# Fitting a nanobody to TonB

How do you cover a protein surface where greasy side chains sit among charges of both signs? Burying the former pays, but stripping water from the latter costs. That is our problem on the energy transducer TonB from Dysgonomonas, where the site spans strands, loops and a helix. Every structure and outcome here is computed, not measured.

The target, possibly one domain of the protein: MRSMFFYLFFYIAIICNAQTNGNVLITTEPMPTYPGGESALYSFIEKNLEYPKSVQKQGIEGQVVVQFNIAPNGEVVNVRIKEGLESSCDSAVVRMVKMMPKWIPVNKNRLSDEFTLPVIFKLKSE

Our starting nanobody: QVQLVESGGGLVQVGGSLRLSCVVSGSILDFYTLGWYRQAPGKRREMVADITYVGIETYAGSVKGRFTISRDNAKKTSYLQMNNVKPEDTGVYYCRLLFFREYWGQGTQVTVSS

The predicted pose of the binder on its target:
């Protein structure tokens, strides 16, 4: 019986099993943290994402879905595009993700699980 | 922890309408993309519609003009309005959320009767 997505509190998981009447325990491996948290990450994206001028002039908006892992030393590695928008936008996202500071790793012996990050290209109203 | 709960599935007659809902629970910022995927018997799971947190919508060709995705950020809910349904729309409909990870709901069955 393994139909689950899961979040794991290692210590609490045993206690939860003792008190549940057949509920499936949802566990997940902890993920590295961007320095300053999620708000700092979205501020970084806002400041560092290059929206190509030629793409802006064509009126193209959308998302790029980028995937990557965090190495034990906190470096972003294995950057790849899962869902693209336009080749120059995709390249801009790859460059931006590679500029990130070191993340705070959870497991110093292994790569993190995969991050899947939507990055939005939206024209500003002025 | 993020959880997705779909509702609104059921039986619907050909040409009819059905509205699916997906409620996002958990401590999460609003910077996520919500989507609907479906899986018919014997087929692979396929994209139906996506909506970004800034309101950019994308549709599969097979549903364009018939289905409408929307979201209410205050309620952390995505809606899929299914109009003029066809037998080929039968399947399990899954909510997807993109925010650092890809999250999936358990699915809701839609059955289109002829």
């Amino acid at each position: 019986m393994r139909s689950m997505f899961f979040y794991l509190f290692f210590y609490i998981a045993i206690i939860c099993n003792a008190q549940t009447n057949g509920n499936v325990l949802i566990t997940t491996e902890p993920m590295p943290t961007y320095p300053g948290g999620e708000s700092a990450l979205y501020s970084f994206i806002e400041k560092n994402l290059e929206y190509p001028k030629s793409v802006q002039k064509q009126g193209i908006e959308g998302q790029v879905v980028v995937q990557f892992n965090i190495a034990p030393n906190g470096e972003v590695v294995n950057v790849r595009i899962k869902e693209g928008l336009e080749s120059s936008c995709d390249s801009a996202v790859v460059r931006m993700v590679k500029m990130m500071p070191k993340w705070i790793p959870v497991n110093k012996n292994r790569l993190s699980d995969e991050f899947t990050l939507p990055v939005i290209f939206k024209l500003k109203s002025e | 922890q993020v959880q997705l709960v779909e509702s609104g599935g059921g039986l619907v007659q050909v040409g009819g309408s059905l509205r699916l809902s997906c409620v996002v629970s958990g401590s999460i910022l609003d910077f996520y993309t919500l989507g609907w995927y479906r899986q018919a018997p014997g087929k692979r799971r396929e994209m139906v519609a996506d909506i970004t947190y800034v309101g950019i919508e994308t549709y599969a060709g097979s549903v364009k003009g018939r289905f409408t995705i929307s979201r209410d950020n205050a309620k952390k809910t995505s809606y899929l309005q299914m109009n003029n349904v066809k037998p080929e729309d039968t399947g399990v409909y899954y909510c997807r959320l993109l925010f650092f990870r890809e999250y999936w709901g358990q699915g809701t069955q839609v059955t289109v009767s002829s």

Numbering is sequential along each chain, without an antibody scheme. Substitutions are always in the binder, whose recognition loops are CDR1, CDR2 and CDR3. We compare each mutant with the template, the best design so far.

## 1. p.Glu102Asn

Glu102, in CDR3, forms a salt bridge with the target's Lys82. Under p.Glu102Asn, interaction with the target is predicted to be strongly disfavoured. No reliable pose emerges. A neutral amide cannot form that bridge, which probably matters.

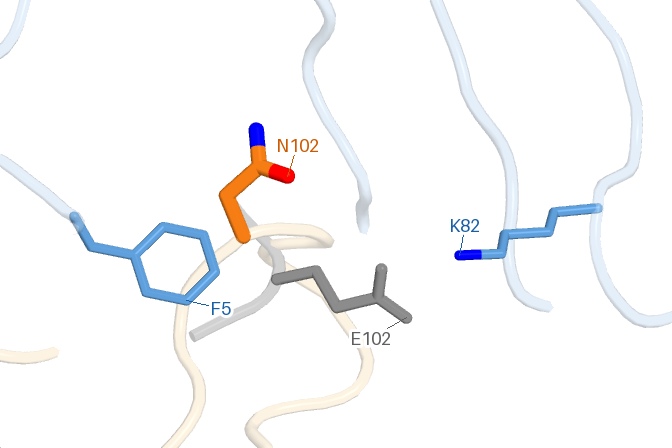
The p.Glu102Asn mutant laid onto the template's pose near target Phe5 and Lys82, with the old side chain gray, the new one orange and target residues blue. These views use one predicted model apiece and draw its polar contacts as dashes; a bond that most other predictions lack is treated as absent in the text.

## 2. p.Ile56Thr

Ile56, in CDR2, rests against the target's Glu61 and Gly62. The p.Ile56Thr mutant is expected to bind far less avidly than the template. Its placement is uncertain. Threonine keeps the branching, so perhaps the lost hydrocarbon surface counts.

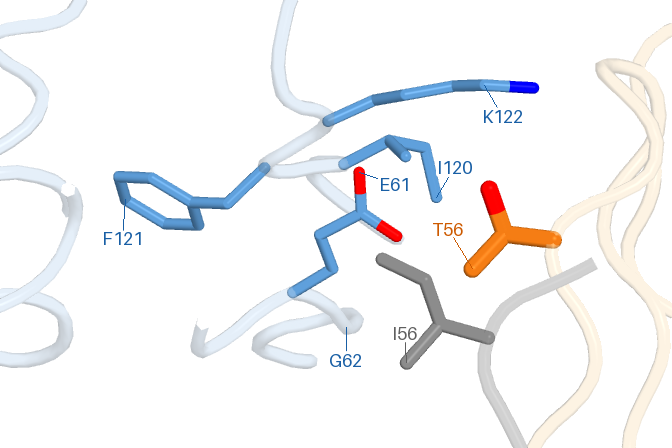
Here is p.Ile56Thr with target Glu61, Gly62 and Lys122.

## 3. p.Phe31Leu + p.Asp50Arg

Phe31, in CDR1, touches the target's Tyr42, while Asp50, in CDR2, lies near the like-charged Glu83. Model output for this pair: impaired binding. Leu31 keeps Tyr42, and Arg50 meets Gln63 and bridges to Glu83. But the pose shifts, and binder Leu29 leaves target Glu38. That may outweigh the new bridge, though we cannot separate the substitutions.

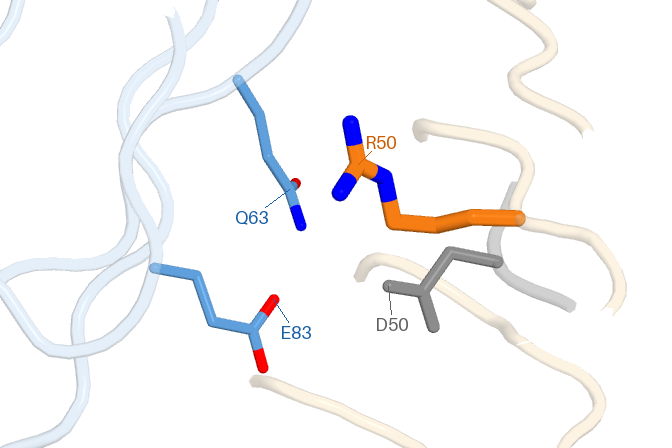
The p.Asp50Arg substitution with target Gln63 and Glu83.

## 4. p.Ile56Trp

Now tryptophan replaces the isoleucine lying against target Glu61 and Gly62. Predicted status of p.Ile56Trp: affinity greatly diminished. We get no trustworthy pose. The indole may be too bulky, suggesting that hydrophobicity alone is not enough.

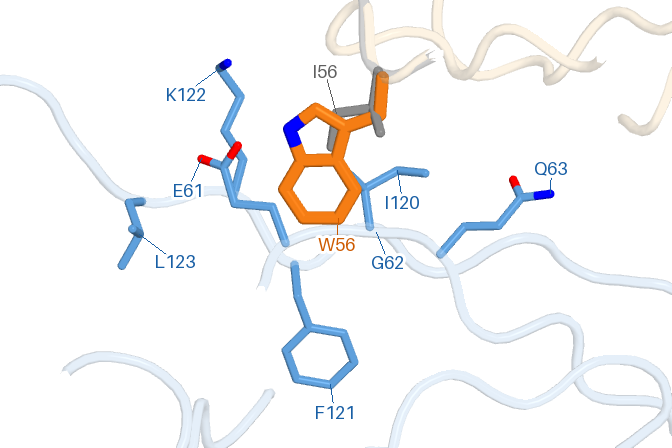
The p.Ile56Trp mutant laid onto the template's pose near target Glu61, Gly62 and Lys122.

## 5. p.Leu98Gly

Leu98, in CDR3, covers the target's Val65 and Pro118. In predicted binding, p.Leu98Gly makes the binder far inferior to the template. The complex cannot be placed with confidence. Glycine presumably uncovers the hydrophobic patch and loosens the loop.

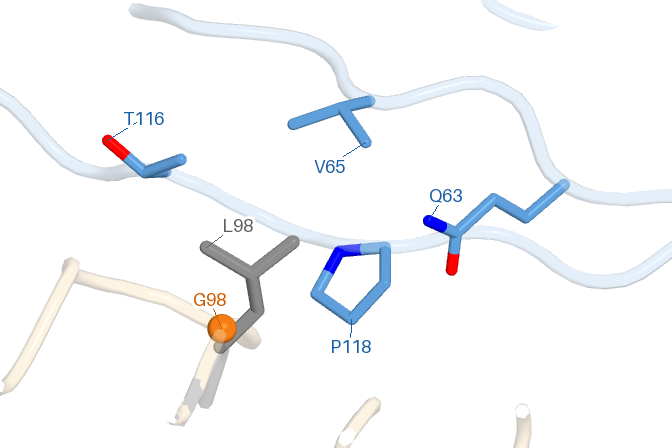
The p.Leu98Gly mutant laid onto the template's pose near target Val65 and Pro118.

## 6. p.Leu98Met

The same leucine, over target Val65 and Pro118, becomes methionine. Under p.Leu98Met, interaction is predicted to be disfavoured. Again the pose is uncertain. The penalty is smaller than glycine's, so hydrophobic bulk seems useful, but a flexible, unbranched chain may fit poorly.

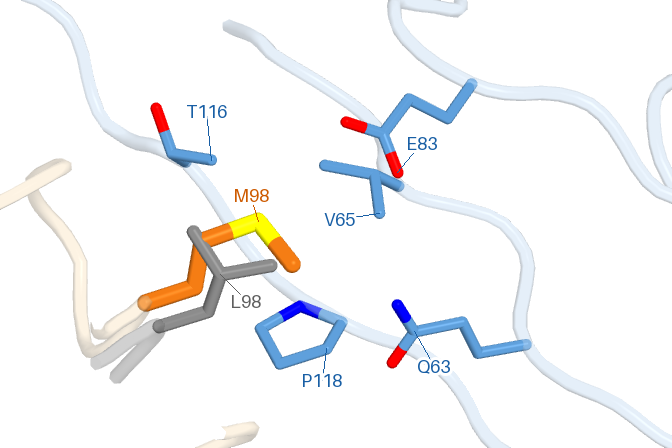
Here is p.Leu98Met with target Val65, Thr116 and Pro118.

## 7. p.Ile56Asp

We return to Ile56, beside target Glu61 and Gly62. The p.Ile56Asp mutant is expected to bind less avidly than the template. Asp56 bridges to the target's Lys122, but the pose shifts: CDR3 gains contacts while binder Thr52 leaves target Gln63. The bridge may only partly repay the lost packing.

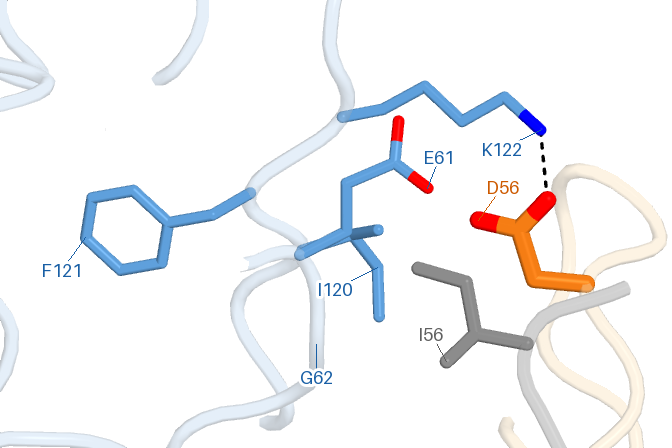
The p.Ile56Asp substitution with target Glu61, Gly62 and Lys122.

## 8. p.Phe31Lys

Phe31 leans on the target's helical Tyr42. Model output for p.Phe31Lys: improved binding, so this becomes the template. Lys31 also touches Tyr42, and the contacts alone do not explain the gain. Possibly its methylenes do the packing while its charge suits a helix bearing Glu38.

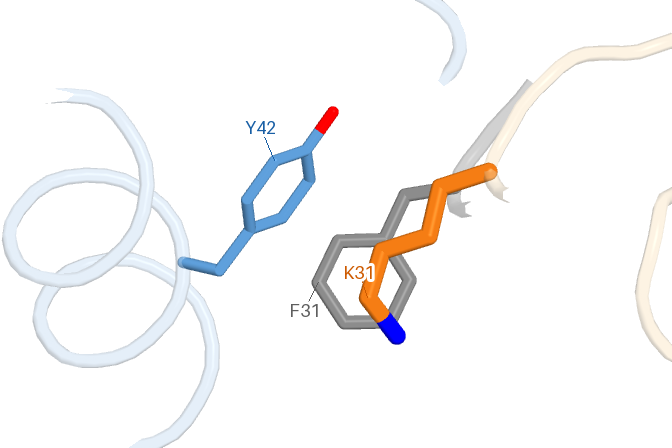
Here is p.Phe31Lys with target Tyr42.

## 9. p.Tyr53His

Tyr53, in CDR2, contacts the target's Ile120. Predicted status of p.Tyr53His: affinity roughly retained, and the template stays. His53 only grazes Ile120, and binder Gln1 leaves target Ile26. Apparently neither contact carries much weight.

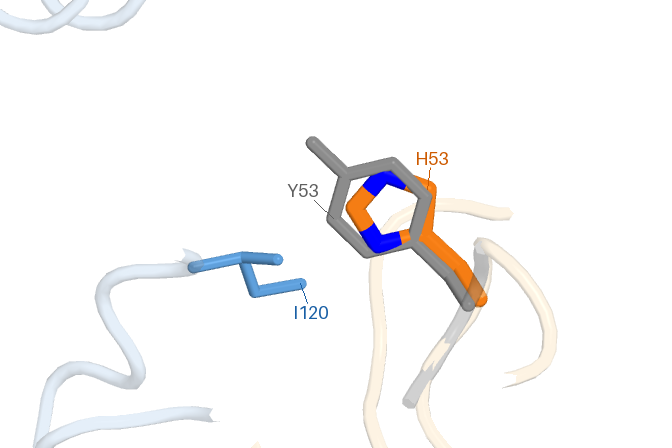
The p.Tyr53His substitution with target Ile120.

## 10. p.Thr33Asn + p.Arg101Lys

Thr33, in CDR1, sits against the target's Gln63 and hydrogen-bonds to it. Arg101, in CDR3, touches target Met31 and hydrogen-bonds to the Glu29 backbone. In predicted binding, this pair leaves the binder inferior to the template. Asn33 keeps its hydrogen bond but now leans on Pro118, while Lys101 keeps Met31 and loses the backbone bond. Either change could be responsible.

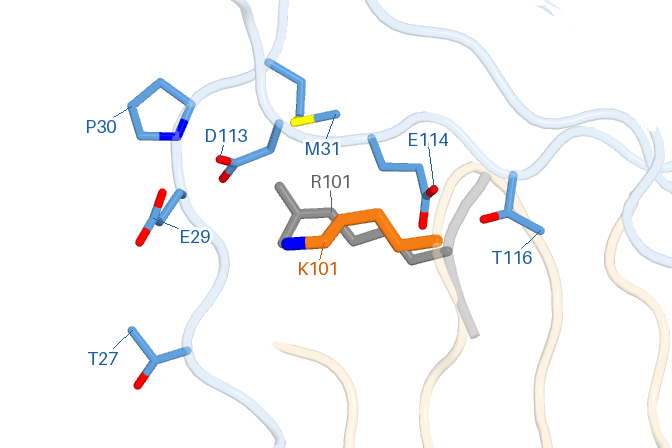
Here is p.Arg101Lys with target Glu29, Met31 and Asp113.

## 11. p.Thr33Lys + p.Glu102Asn

Thr33 hydrogen-bonds to target Gln63, and Glu102 pairs with Lys82, though close to Glu83. Under these substitutions, interaction is predicted to be strongly disfavoured. No dependable pose results. Since p.Glu102Asn was already very costly alone, we learn little about Lys33.

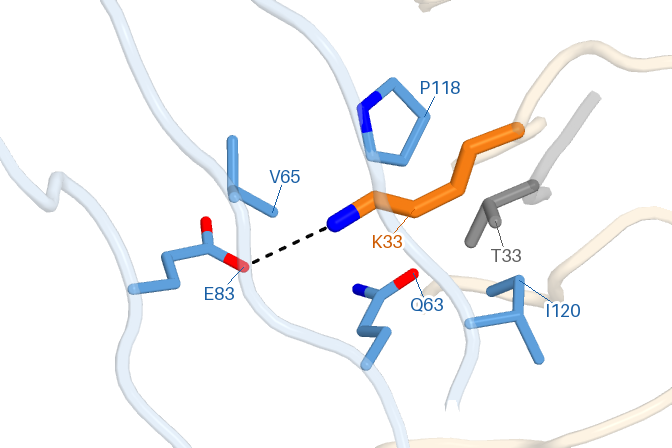
The p.Thr33Lys substitution with target Gln63, Glu83 and Pro118.

## 12. p.Thr33Leu

This time Thr33, the partner of target Gln63, changes alone. The p.Thr33Leu mutant is expected to bind far less avidly than the template. Leu33 touches Gln63 and Pro118 but offers no side-chain hydrogen bond. Despite gains elsewhere, binder Tyr37 also loses its bond to target Glu83. A small polar group probably suits this spot.

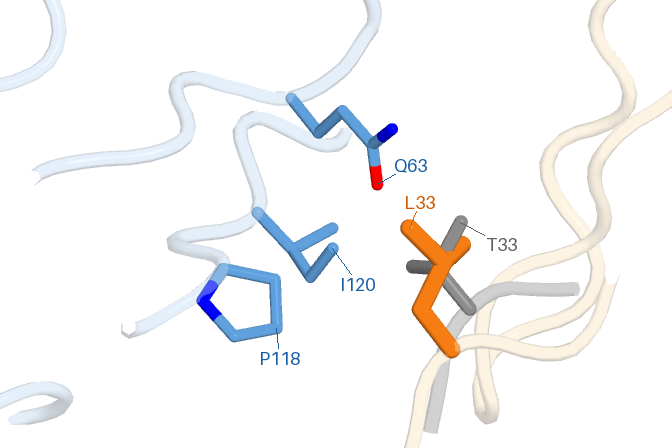
Here is p.Thr33Leu with target Gln63, Pro118 and Ile120.

## 13. p.Leu98Ile + p.Phe99Thr

Leu98 covers target Val65 and Pro118, while its neighbour Phe99 now only brushes Glu38, Tyr42 and Thr116. Model output for this pair: improved binding, and both substitutions enter the template. Ile98 keeps leucine's partners and adds Thr116. Thr99 lightly touches Thr116, Leu117 and Pro118. Two β-branched residues may suit this strand, but neither earns the credit alone.

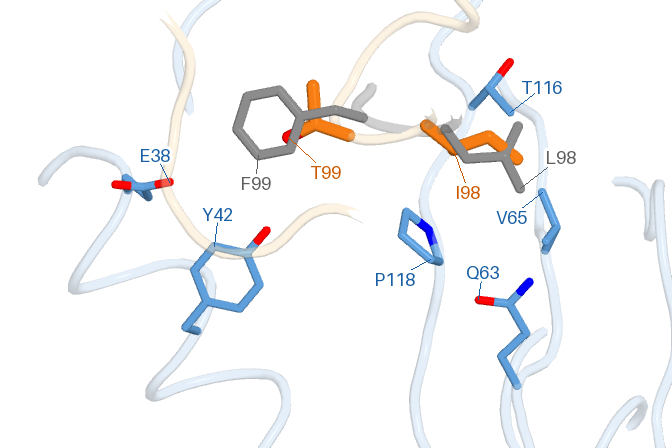
The p.Leu98Ile + p.Phe99Thr pair with target Tyr42, Val65, Thr116 and Pro118.

## 14. p.Asp50His

Asp50 still sits near the target's negative Glu83. Predicted status of p.Asp50His: affinity diminished. His50 removes that repulsion and meets Gln63, but binder Ile98 loses target Val65, and binder Arg101 loses Thr28. As with arginine, a larger side chain here may unsettle packing elsewhere.

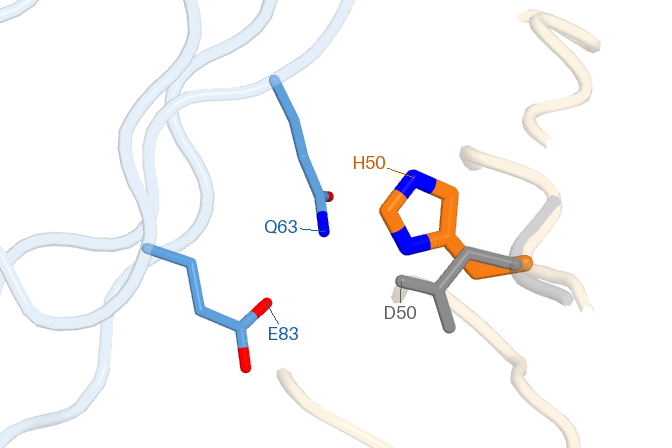
Here is p.Asp50His with target Gln63 and Glu83.

## 15. p.Leu29Ser

Leu29, in CDR1, lies against the target's Glu38. In predicted binding, p.Leu29Ser makes the binder superior to the template, which it replaces. Ser29 hydrogen-bonds to Glu38. A hydroxyl is plausibly a better companion for a carboxylate than hydrocarbon is.

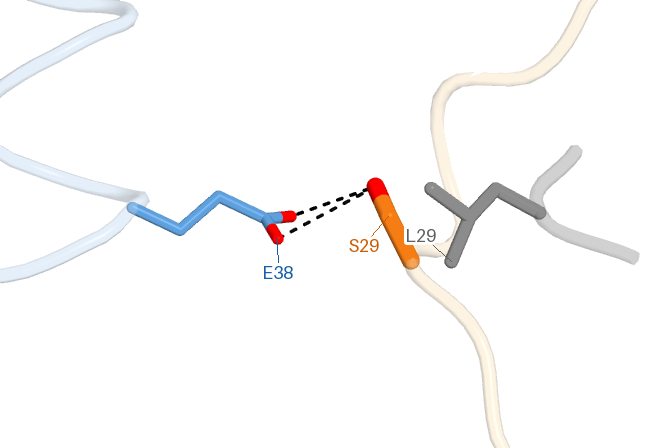
The p.Leu29Ser substitution with target Glu38.

## 16. p.Ile56Asn + p.Glu102Val

Ile56 now touches target Gly62 and Lys122, and Glu102 still bridges to Lys82. Under this pair, interaction is predicted to be disfavoured. Asn56 keeps only Gly62, and Val102 trades the bridge for contact with Thr116. Both losses may contribute, despite added packing by binder Val54 and Phe100.

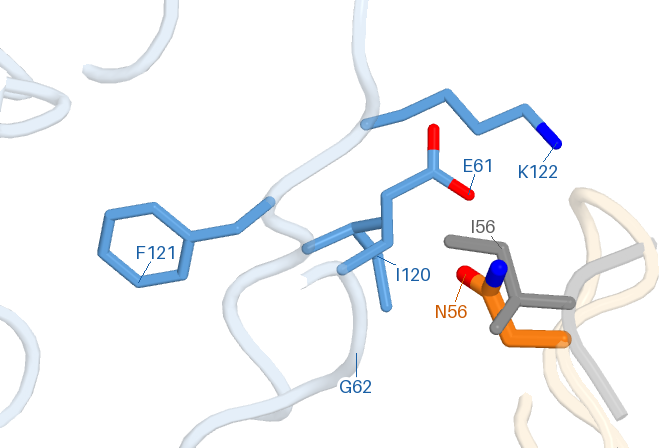
Here is p.Ile56Asn with target Glu61, Gly62 and Lys122.

## 17. p.Ser29Asp

Ser29 hydrogen-bonds to the target's Glu38. The p.Ser29Asp mutant is expected to bind less avidly than the template. Asp29 puts a negative charge beside Glu38, and the pose shifts. Repulsion in place of a hydrogen bond is the likely cause.

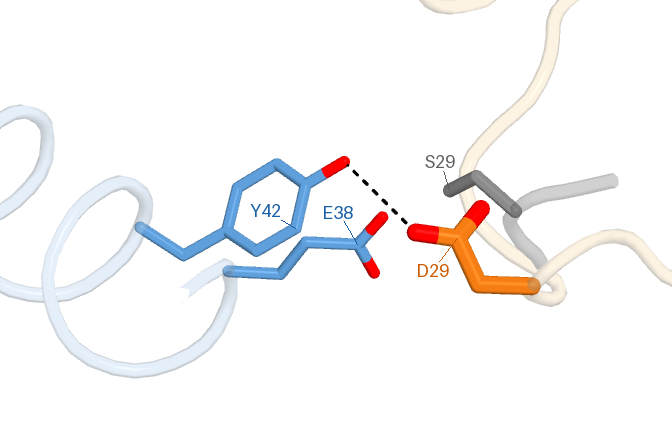
The p.Ser29Asp substitution with target Glu38 and Tyr42.

## 18. p.Thr99Met + p.Arg101His

Thr99 skims target Thr116, Leu117 and Pro118. Arg101 holds Met31 and the Glu29 backbone, and now also bridges to Asp113. Model output for this pair: impaired binding. In a shifted pose, Met99 reaches Tyr42, and His101 touches Thr27 and Met31. Losing arginine's polar bonds may explain the result, though methionine could share the blame.

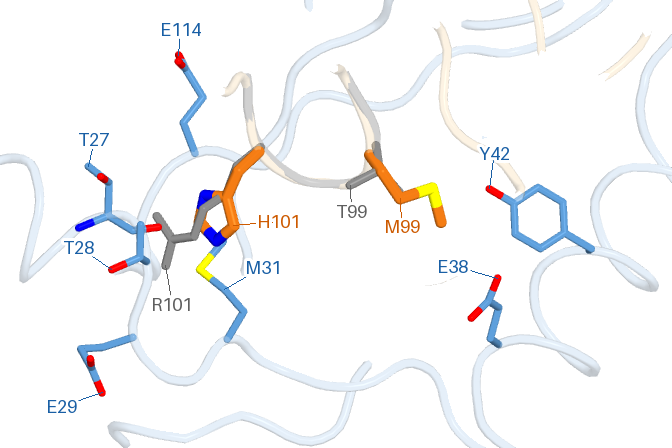
The p.Thr99Met + p.Arg101His pair with target Thr27, Glu29, Met31 and Tyr42.

## 19. p.Lys31Ser + p.Arg101Lys

Lys31 rests on target Tyr42, and Arg101 engages Glu29, Met31 and Asp113. Predicted status of this pair: affinity greatly diminished. The pose shifts, with Ser31 still on Tyr42 and Lys101 keeping only Met31. Charge alone apparently cannot reproduce the guanidinium's bonds, but serine's share of the loss is unknown.

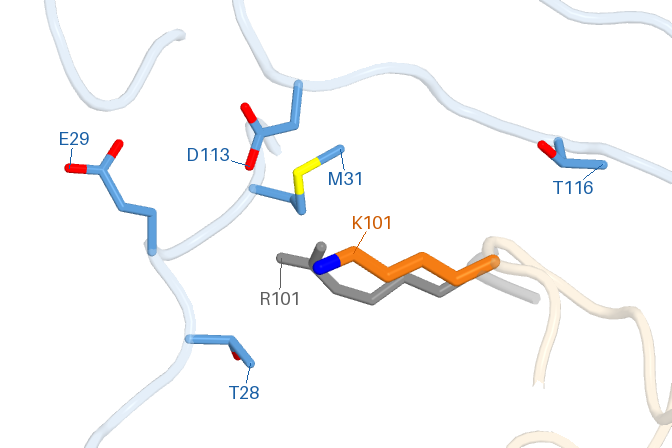
Here is p.Arg101Lys with target Glu29, Met31 and Asp113.

## What this target wants

The best design carries p.Leu29Ser + p.Phe31Lys + p.Leu98Ile + p.Phe99Thr. It has a confidently modelled interface and is predicted to bind far better than our starting nanobody.

Its sequence: QVQLVESGGGLVQVGGSLRLSCVVSGSISDKYTLGWYRQAPGKRREMVADITYVGIETYAGSVKGRFTISRDNAKKTSYLQMNNVKPEDTGVYYCRLITFREYWGQGTQVTVSS

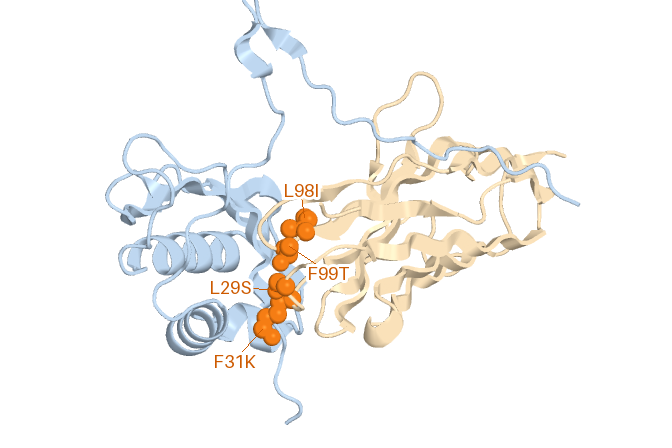
The final complex, with the target pale blue, the binder pale orange and side chains that differ from the start as orange spheres.

In CDR3, the predictions favour a branched hydrophobe at 98 over target Val65 and Pro118, with threonine beside it. They favour glutamate at 102 for Lys82, and arginine at 101 for Asp113 and the Glu29 backbone, although that arginine is only ever changed in pairs. Two further apparent anchors go untested. Binder Arg96 bridges to target Glu83, and binder Phe100 nestles against Glu38, Leu41, Phe115 and Leu117 while pairing backbones with Thr116.

In CDR1, they favour a small hydrogen-bond donor at 29 for target Glu38, lysine at 31 against Tyr42, and threonine at 33 for Gln63. In CDR2, isoleucine at 56 beats every alternative tried, while 53 tolerates histidine.

They argue against an acid at 29, leucine at 33, larger residues at 50, polar or bulky residues at 56, glycine or methionine at 98, and a neutral residue at 102. And in these models, a new salt bridge is no bargain when it comes with a shifted pose and lost packing.